Researcher: How does a binder cover exposed hydrophobic side chains while also accommodating the acidic and basic residues around them? That is the problem at this site on CysO-cysteine peptidase.

The target sequence is: MSDAEGPAAGATRPLEIPRAHCEAMIAHCRAESPLECCGLLGGRSPRVSAFFALPNVAAQGETRYEADPIAVIEAARTLREEGKEILAIYHSHPRWQAIPSRTDLELNYWGEMPRIIVSLLSEPPEIRAWRLDPESFEELPWTLIESDG

The starting minibinder, 86 residues long, is: RQEEVIRALERLAEEGNEDAKFLAIMVKMAVRELKRLKREAEETGSPEPLREFKREFKRHKKAFLDFVPDEPELQRLIDEFMEDLN

Structure prediction before any mutation:
């Protein structure tokens, strides 16, 4: 009989994102278009149960995003009070595909945390999740769920 | 001095401190925004957006400290960063 070992530490499980939060991300992206928008998804891995739209402070906001660090710490504190954590960072591409840009790789401070990109290039909008490395990216699966987490 | 805080937070993060990992991200984001606002102030001759960011960031010092209430080493690093903002 072989012994079974669990997955290695650090294995990423697909995020489970409620429809309501997908709709919230899309609504936020549409409201800010043609500017890029950004925000946070929180919860208890892998279930998303919190959504924070954040100000985009980038100088060239139609092609870049920079989350306001003050808003980020406030969101993180709120999540901590609820026993939750940040699970993903999202931003939009109002006029481009839901694929990381070179700038997204160069400005990535979030390490291995999933990056969600919402593209308004198509209808319905496309939502894709990625892991970013300094010079490359790998698509991550995620699951739409019909209930709140 | 900002770089020293970042390096200290990153060292703690490598040792497994998840709060230090998050704080390193926050400090890096703040430093990037400071650099952007400094460039804008030089280009426009108007330093007010930079000064306002510094004031607002310092005003939220308690939120940073409350995020790590039982970690005096992290609290000290937060204090050091905030003092560097003047």
């Amino acid at each position: 009989m072989s012994d079974a070992e669990g997955p290695a530490a650090g294995a990423t499980r697909p995020l489970e994102i409620p429809r309501a939060h997908c709709e919230a991300m899309i609504a936020h992206c549409r409201a800010e278009s043609p500017l890029e928008c950004c925000g946070l998804l929180g919860g208890r891995s892998p279930r998303v149960s919190a959504f924070f739209a954040l100000p985009n402070v980038a100088a060239q906001g139609e092609t870049r995003y920079e989350a306001d660090p003050i808003a980020v710490i406030e969101a993180a504190r709120t999540l901590r009070e609820e026993g939750k954590e940040i699970l993903a960072i999202y931003h939009s591409h109002p006029r481009w595909q839901a694929i990381p840009s070179r700038t997204d790789l160069e400005l990535n401070y979030w390490g291995e945390m999933p990056r969600i990109i919402v593209s308004l290039l198509s209808e319905p909008p496309e939502i894709r999740a990625w892991r970013l490395d300094p010079e490359s990216f790998e698509e991550l699966p995620w699951t739409l769920i019909e209930s709140d987490g | 001095r900002q770089e020293e805080v970042i390096r200290a937070l990153e060292r703690l993060a490598e040792e497994g401190n998840e709060d230090a990992k998050f704080l390193a991200i926050m400090v890096k984001m703040a430093v990037r925004e400071l650099k952007r606002l400094k460039r804008e102030a030089e280009e426009t001759g108007s330093p007010e957006p930079l000064r306002e960011f510094k004031r607002e960031f310092k005003r939220h010092k308690k939120a940073f400290l409350d995020f790590v209430p039982d970690e005096p080493e992290l609290q000290r690093l937060i204090d050091e960063f905030m003092e560097d903002l003047n």

Modeller: The binder faces the site with its second and third helices. All structures and effects on binding here are predictions, not measurements, and may be mistaken. Each variant is compared with the template, meaning the best design so far.

Researcher: Binder Arg32, on helix 2, lies against target Glu66, Leu107 and Tyr109. What does R32V do?

Modeller: It is predicted to be neutral, so the template stays. Valine keeps only the Tyr109 contact, suggesting that arginine's longer reach adds little here.

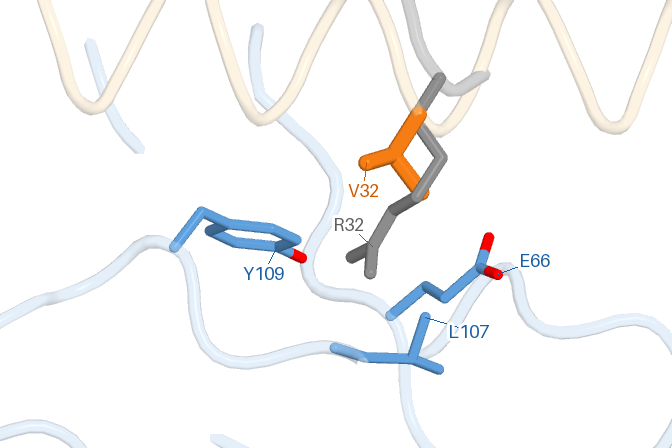
R32V beside target Glu66, Leu107 and Tyr109, with the old side chain gray, the new one orange and target residues blue. Each close-up shows one of several predicted models, with close polar atoms joined by dashes; only those that persist from model to model count as bonds in the text.

Researcher: And an aromatic ring in the same place, R32Y?

Modeller: Predicted binding is unchanged. Tyrosine retains arginine's partners and hydrogen-bonds to target Arg64 and Glu66. Contacts elsewhere are both gained and lost, which may even things out.

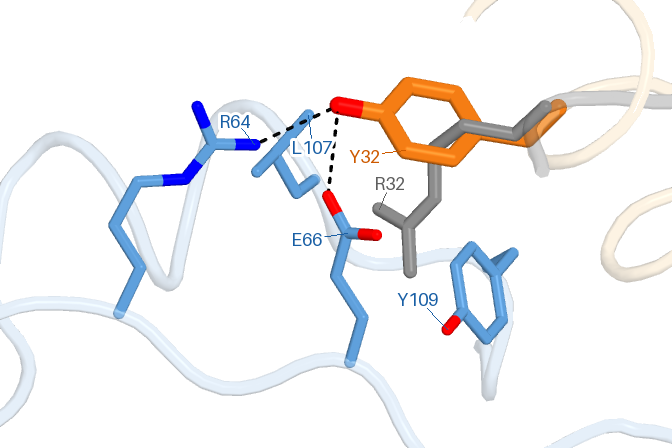
R32Y with target Arg64, Glu66, Leu107 and Tyr109.

Researcher: What about R32K, which keeps the positive charge?

Modeller: This too is predicted to be neutral. Lysine touches target Tyr109 and forms a salt bridge with Glu66, but misses Leu107. The position seems to accept quite different side chains.

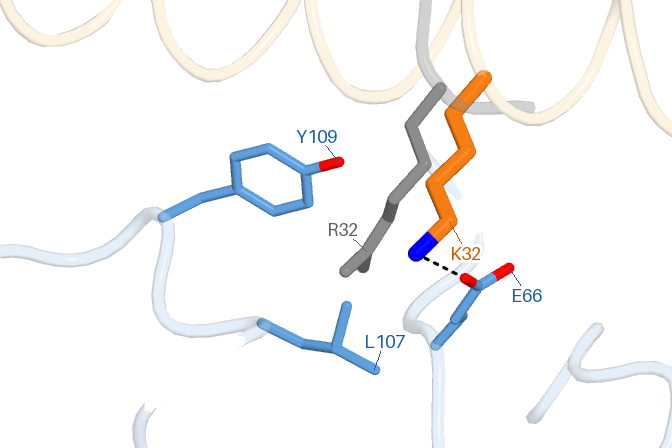
R32K with target Glu66, Leu107 and Tyr109.

Researcher: On helix 2, binder Phe22 meets target Val72, Ile73, Ala76 and Ile86, while binder Met29 meets target Ala67, Pro69, Tyr109 and Trp110. How does F22W+M29W fare?

Modeller: Predicted affinity is far lower. Trp22 trades target Ile73 for Trp110 and Met113, and Trp29 trades target Ala67 and Trp110 for Glu66. The rings may be too bulky to seat well, though neither mutation can be blamed alone.

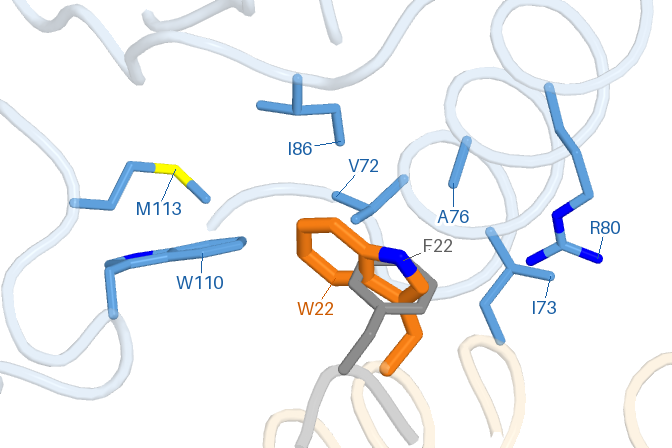
F22W among target Val72, Ile73, Ala76, Ile86, Trp110 and Met113.

Researcher: Binder Asp19, also on helix 2, forms a salt bridge with target Arg80. What happens with D19G+M29E?

Modeller: The pair is predicted to be strongly deleterious. No reliable bound arrangement emerges, so any reason is a guess from chemistry: glycine cannot make the salt bridge, and glutamate brings a charge to methionine's hydrophobic surroundings.

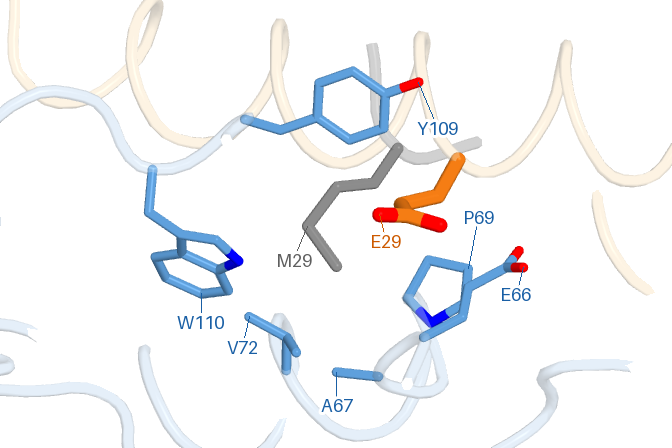
M29E with target Ala67, Pro69, Tyr109 and Trp110.

Researcher: D19L+R32P changes that same aspartate and the arginine beside target Tyr109. What follows?

Modeller: This is a much poorer predicted binder, and its placement on the target is too uncertain to assign contacts. Proline probably disrupts helix 2, and leucine offers target Arg80 no countercharge. Either could contribute.

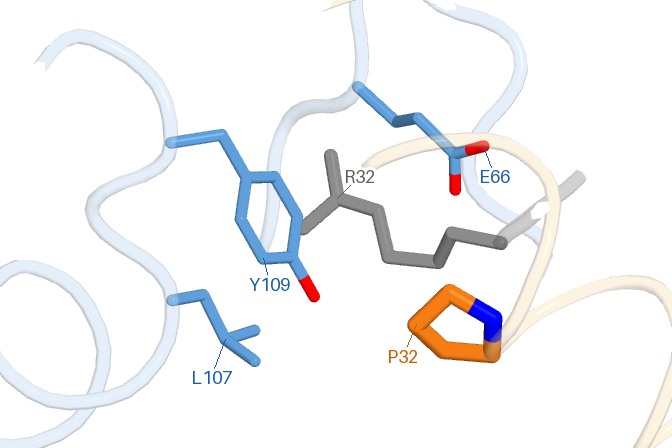
R32P with target Glu66, Leu107 and Tyr109.

Researcher: On helix 3, binder Phe53 touches target Pro69, and binder His60 rests on target Ile70 and hydrogen-bonds to Glu74. What of F53M+H60V?

Modeller: Predicted affinity is about the same. Met53 has no lasting contact, and Val60 keeps only Ile70. New contacts elsewhere, such as binder Phe22 with target Trp110, may compensate.

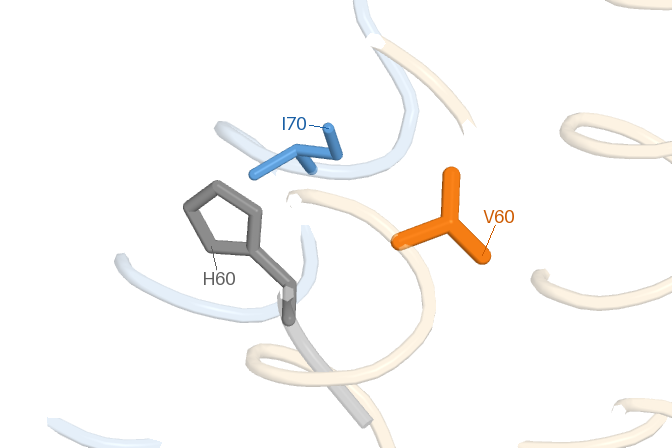
H60V near target Ile70, with the old binder overlaid on the new pose.

Researcher: Binder Lys21, on helix 2, pairs with target Glu112. Does K21R matter?

Modeller: Predicted binding is unchanged. Arginine finds no steady partner, so that salt bridge appears dispensable.

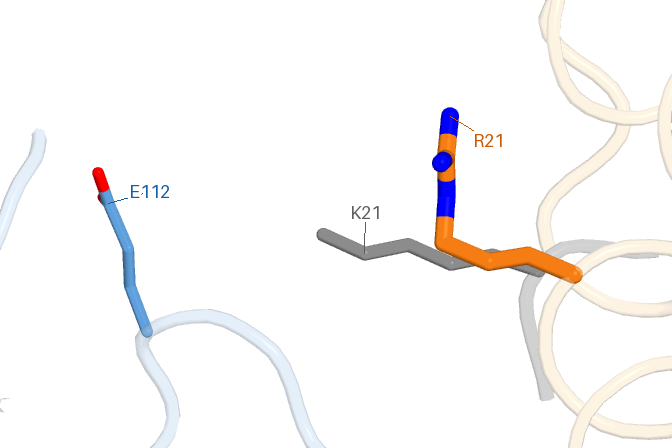
K21R with target Glu112.

Researcher: Binder Phe67, on helix 3, covers target Ile73, Ala76 and Arg80, and its backbone hydrogen-bonds to that arginine. What if it changes along with His60, in H60R+F67Y?

Modeller: The combination is predicted to be neutral, leaving the starting design as the template. Arg60 forms a salt bridge with target Glu74, and Tyr67 adds target Arg77 to the existing contacts. Both seem to do much the same job as the residues they replace.

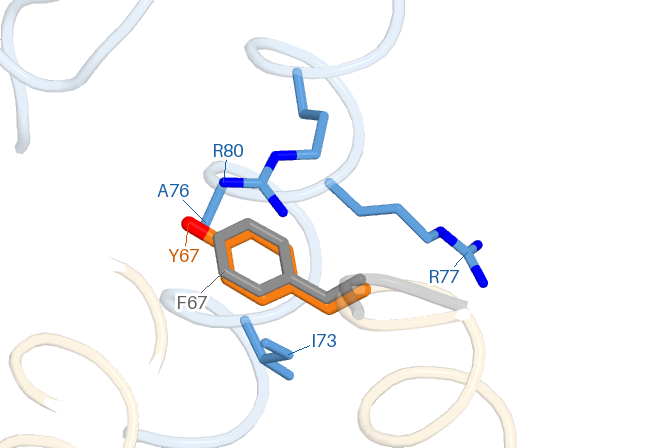
F67Y with target Ile73, Ala76, Arg77 and Arg80.

Researcher: Binder Met26, on helix 2, sits against target Pro69, Val72 and Ile73. How does M26I compare?

Modeller: It is predicted to bind more tightly and becomes the template. Ile26 itself keeps only Val72, but binder Phe22 swaps target Ile73 for Trp110, and binder Ala63 reaches target Ile73 and Glu74. The shorter, branched side chain may let both helices settle more favorably.

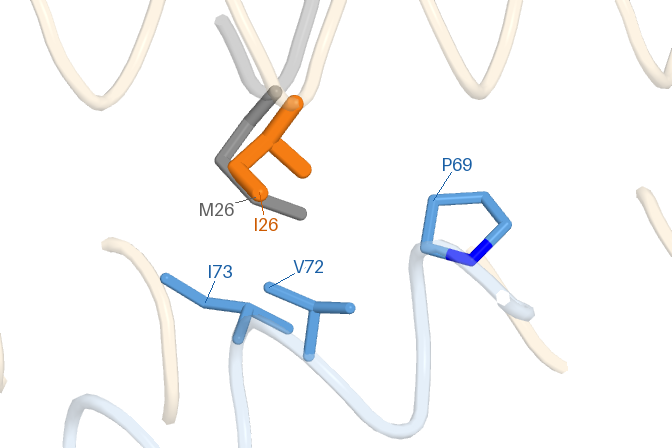
M26I with target Pro69, Val72 and Ile73.

Researcher: In this template, binder Arg32 pairs with target Glu66, touches Leu107 and hydrogen-bonds to Tyr109, but also lies near the positive target Arg64. Binder Phe67 has the same partners as before. What does R32H+F67Y do?

Modeller: Predicted binding is improved, and both mutations are carried forward. His32 hydrogen-bonds to target Glu66 and leans on Tyr109, while Tyr67 preserves phenylalanine's contacts. Less repulsion from target Arg64 is a plausible reason, but neither mutation is seen in isolation.

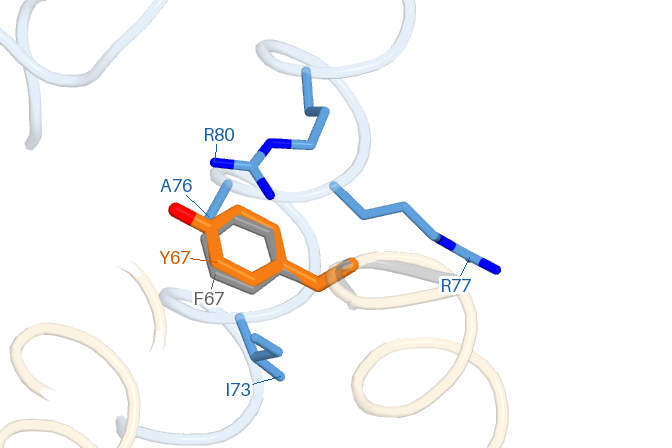
F67Y beside target Ile73, Ala76, Arg77 and Arg80.

Researcher: Binder Ile26 contacts target Val72, and binder Glu56, on helix 3, just grazes target Ile70. What about I26Q+E56D?

Modeller: Predicted binding is sharply reduced. Gln26 touches target Val72 and Ile73, and Asp56 remains marginal. Placing a polar amide against hydrophobic side chains is probably costly, although aspartate's lower helix propensity could also count.

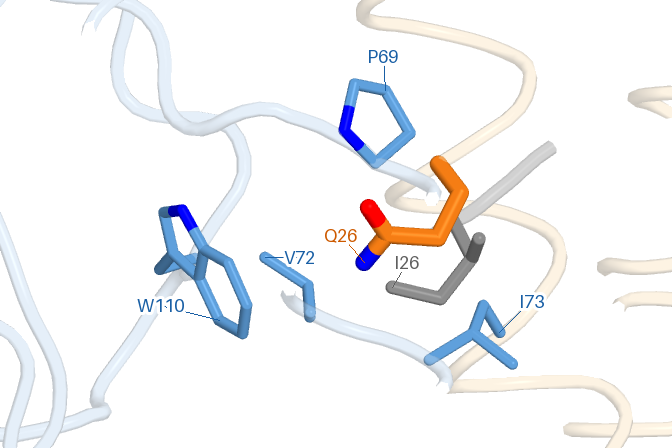
I26Q with target Pro69, Val72, Ile73 and Trp110.

Researcher: Binder Met29 still lies among target Ala67, Pro69, Tyr109 and Trp110, and binder Lys62, on helix 3, is near the similarly charged target Arg77. How does M29L+K62G fare?

Modeller: It is a poorer predicted binder. Leu29 misses target Ala67, and Gly62 makes no steady contact. Looser packing or a more flexible helix may outweigh any relief from repulsion.

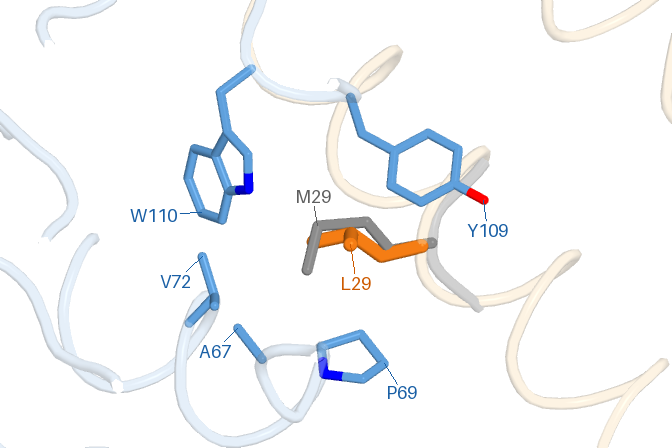
M29L with target Ala67, Pro69, Tyr109 and Trp110.

Researcher: Binder Ala30, on helix 2, only brushes target Pro69. What is the effect of A30S?

Modeller: It is predicted to be deleterious. Serine's contact is just as faint, so it explains little. Binder Phe53 and Ala63 lose contact with target Ile70 and Ile73 respectively, perhaps reflecting a small shift in fit.

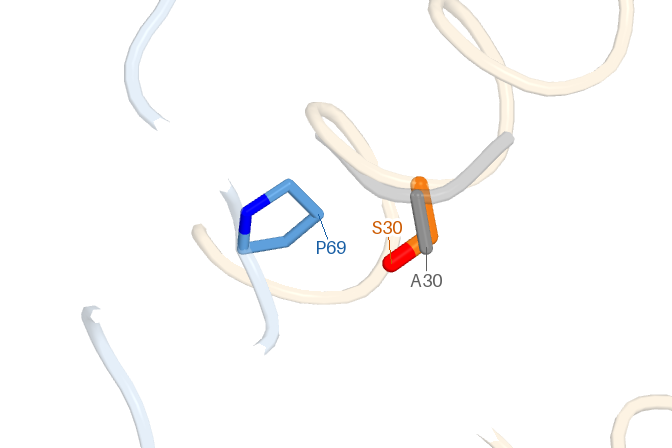
A30S with target Pro69.

Researcher: Binder Phe22 now meets target Val72, Ala76, Ile86 and Trp110, with binder Glu56 still at the fringe of target Ile70. What about F22Y+E56Y?

Modeller: Predicted affinity is lower. Tyr22 hydrogen-bonds to the backbone of target Ile86 but leaves Val72 and Trp110. Tyr56 rests on target Ile70 and hydrogen-bonds to Asp68. Binder Met29 also loses target Ala67 and Trp110, so the new hydrogen bonds may not repay the disturbed packing.

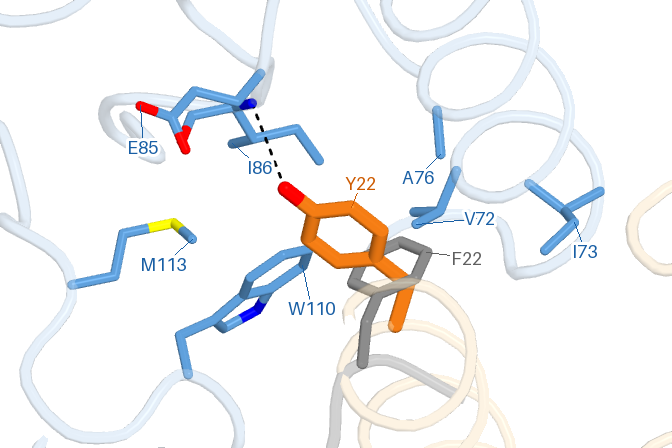
F22Y with target Val72, Ala76, Ile86 and Trp110.

Researcher: And M29L alone, replacing the methionine between target Ala67 and Trp110?

Modeller: That variant is predicted to bind more weakly. Leucine again keeps target Pro69, Tyr109 and Trp110 but loses Ala67. The mutation thus carries a cost without K62G, probably because methionine's flexible, unbranched chain fits this space better.

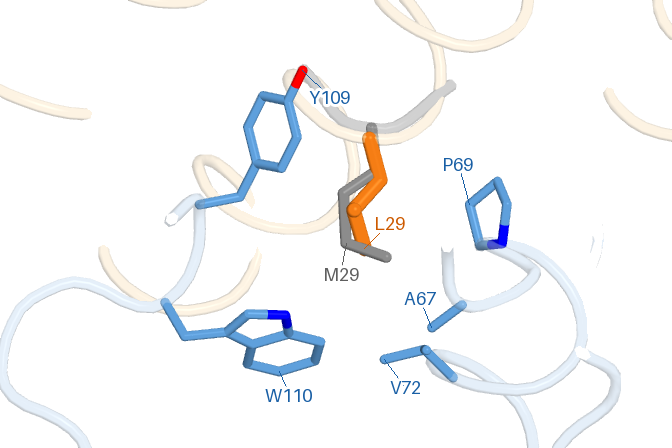
M29L among target Ala67, Pro69, Val72, Tyr109 and Trp110.

Researcher: Binder Asp19 pairs with target Arg80, and binder Lys28, on helix 2, lies along target Tyr109. What does D19N+K28L do?

Modeller: Predicted binding is greatly reduced. Leu28 maintains the Tyr109 contact, whereas uncharged Asn19 scarcely reaches Arg80. The lost salt bridge is the likelier cause, though the two mutations are not separated.

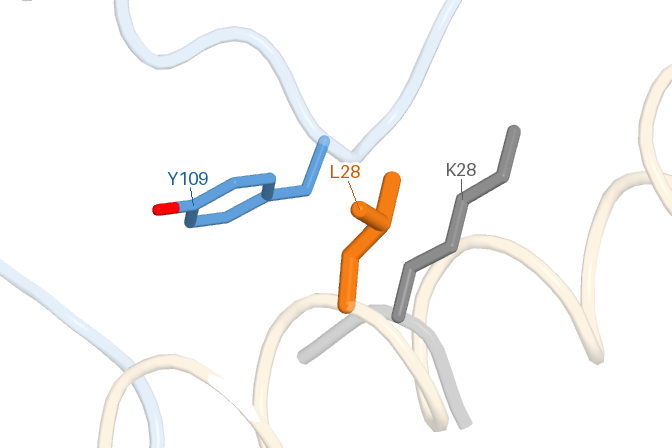
K28L with target Tyr109.

Researcher: Binder Tyr67 spans target Ile73, Ala76 and Arg80. How does Y67Q compare?

Modeller: It is predicted to bind far more weakly. Glutamine retains only Ala76, and the backbone hydrogen bond to target Arg80 disappears. A broad aromatic face seems necessary to cover this part of the target helix.

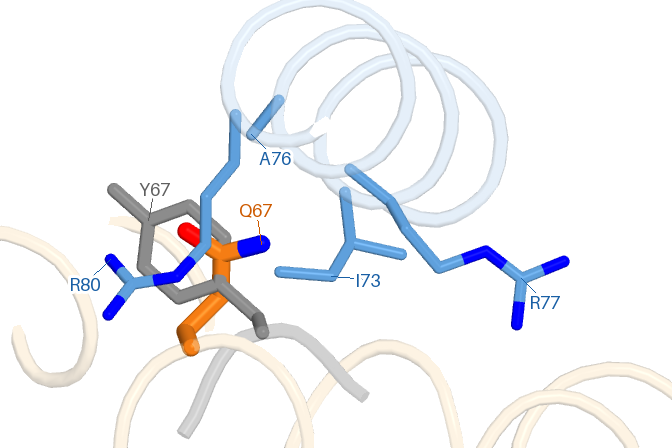
Y67Q with target Ile73, Ala76, Arg77 and Arg80.

Researcher: Binder Glu33, on helix 2, touches target Val57 near the negative target Glu66. Binder Phe57, on helix 3, contacts target Pro69 and Ile70. What of E33L+F57L?

Modeller: Predicted affinity is higher, and both mutations join the template. Leu33 keeps target Val57, and Leu57 keeps target Ile70. Binder Ile26 and Ala30 now close against target Pro69, and binder Arg36 regains a salt bridge with target Glu66. Removing repulsion between acids may help, as may the smaller side chain on helix 3, but their shares are unknown.

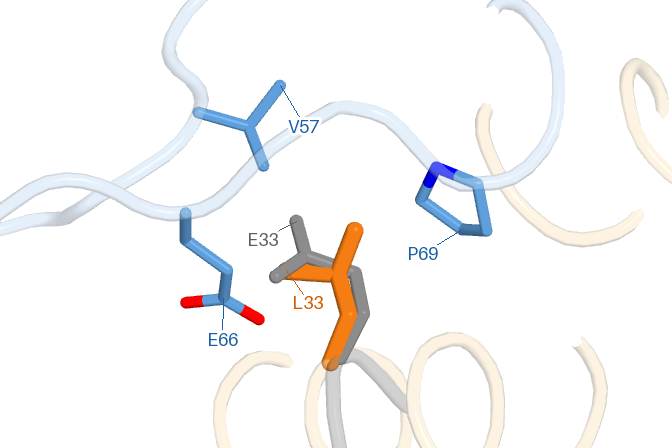
E33L with target Val57, Glu66 and Pro69.

Researcher: Which design is best overall?

Modeller: The one carrying M26I+R32H+E33L+F57L+F67Y. It is a far better predicted binder than the start, with a confidently modelled interface.

Its sequence is: RQEEVIRALERLAEEGNEDAKFLAIIVKMAVHLLKRLKREAEETGSPEPLREFKRELKRHKKAFLDYVPDEPELQRLIDEFMEDLN

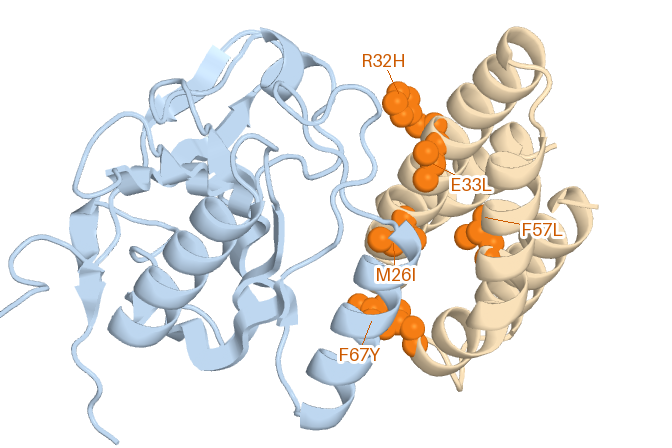
The final complex, with the target pale blue, the binder pale orange and side chains that differ from the start as orange spheres.

Researcher: So what does this target want from a binder?

Modeller: The predictions favor a closely fitted hydrophobic face on binder helix 2. Phe22 covers target Val72, Ala76, Ile86 and Trp110, while Ile25 lies against target Tyr109 and Trp110. Compact Ile26 and small Ala30 meet target Pro69, flexible Met29 reaches target Ala67, and uncharged Leu33 rests on target Val57. On helix 3, they favor an aromatic ring at binder position 67 over target Ile73, Ala76 and Arg80, and they accept leucine at 57 against target Ile70.

Around that face, the favored design matches the target's charges, with binder Asp19 opposite target Arg80, and binder His32 and Arg36 opposite target Glu66. Binder positions 21, 32, 53 and 60 appear to allow some latitude.

The predictions argue against serine at binder position 30, leucine at 29 and glutamine at 67. On the less direct evidence of paired mutations, they also disfavor losing the acid at 19, enlarging the ring at 22, a polar residue at 26, bulk or charge at 29, and proline within helix 2. Overall, they favor suitable shape and charge over simply adding contacts.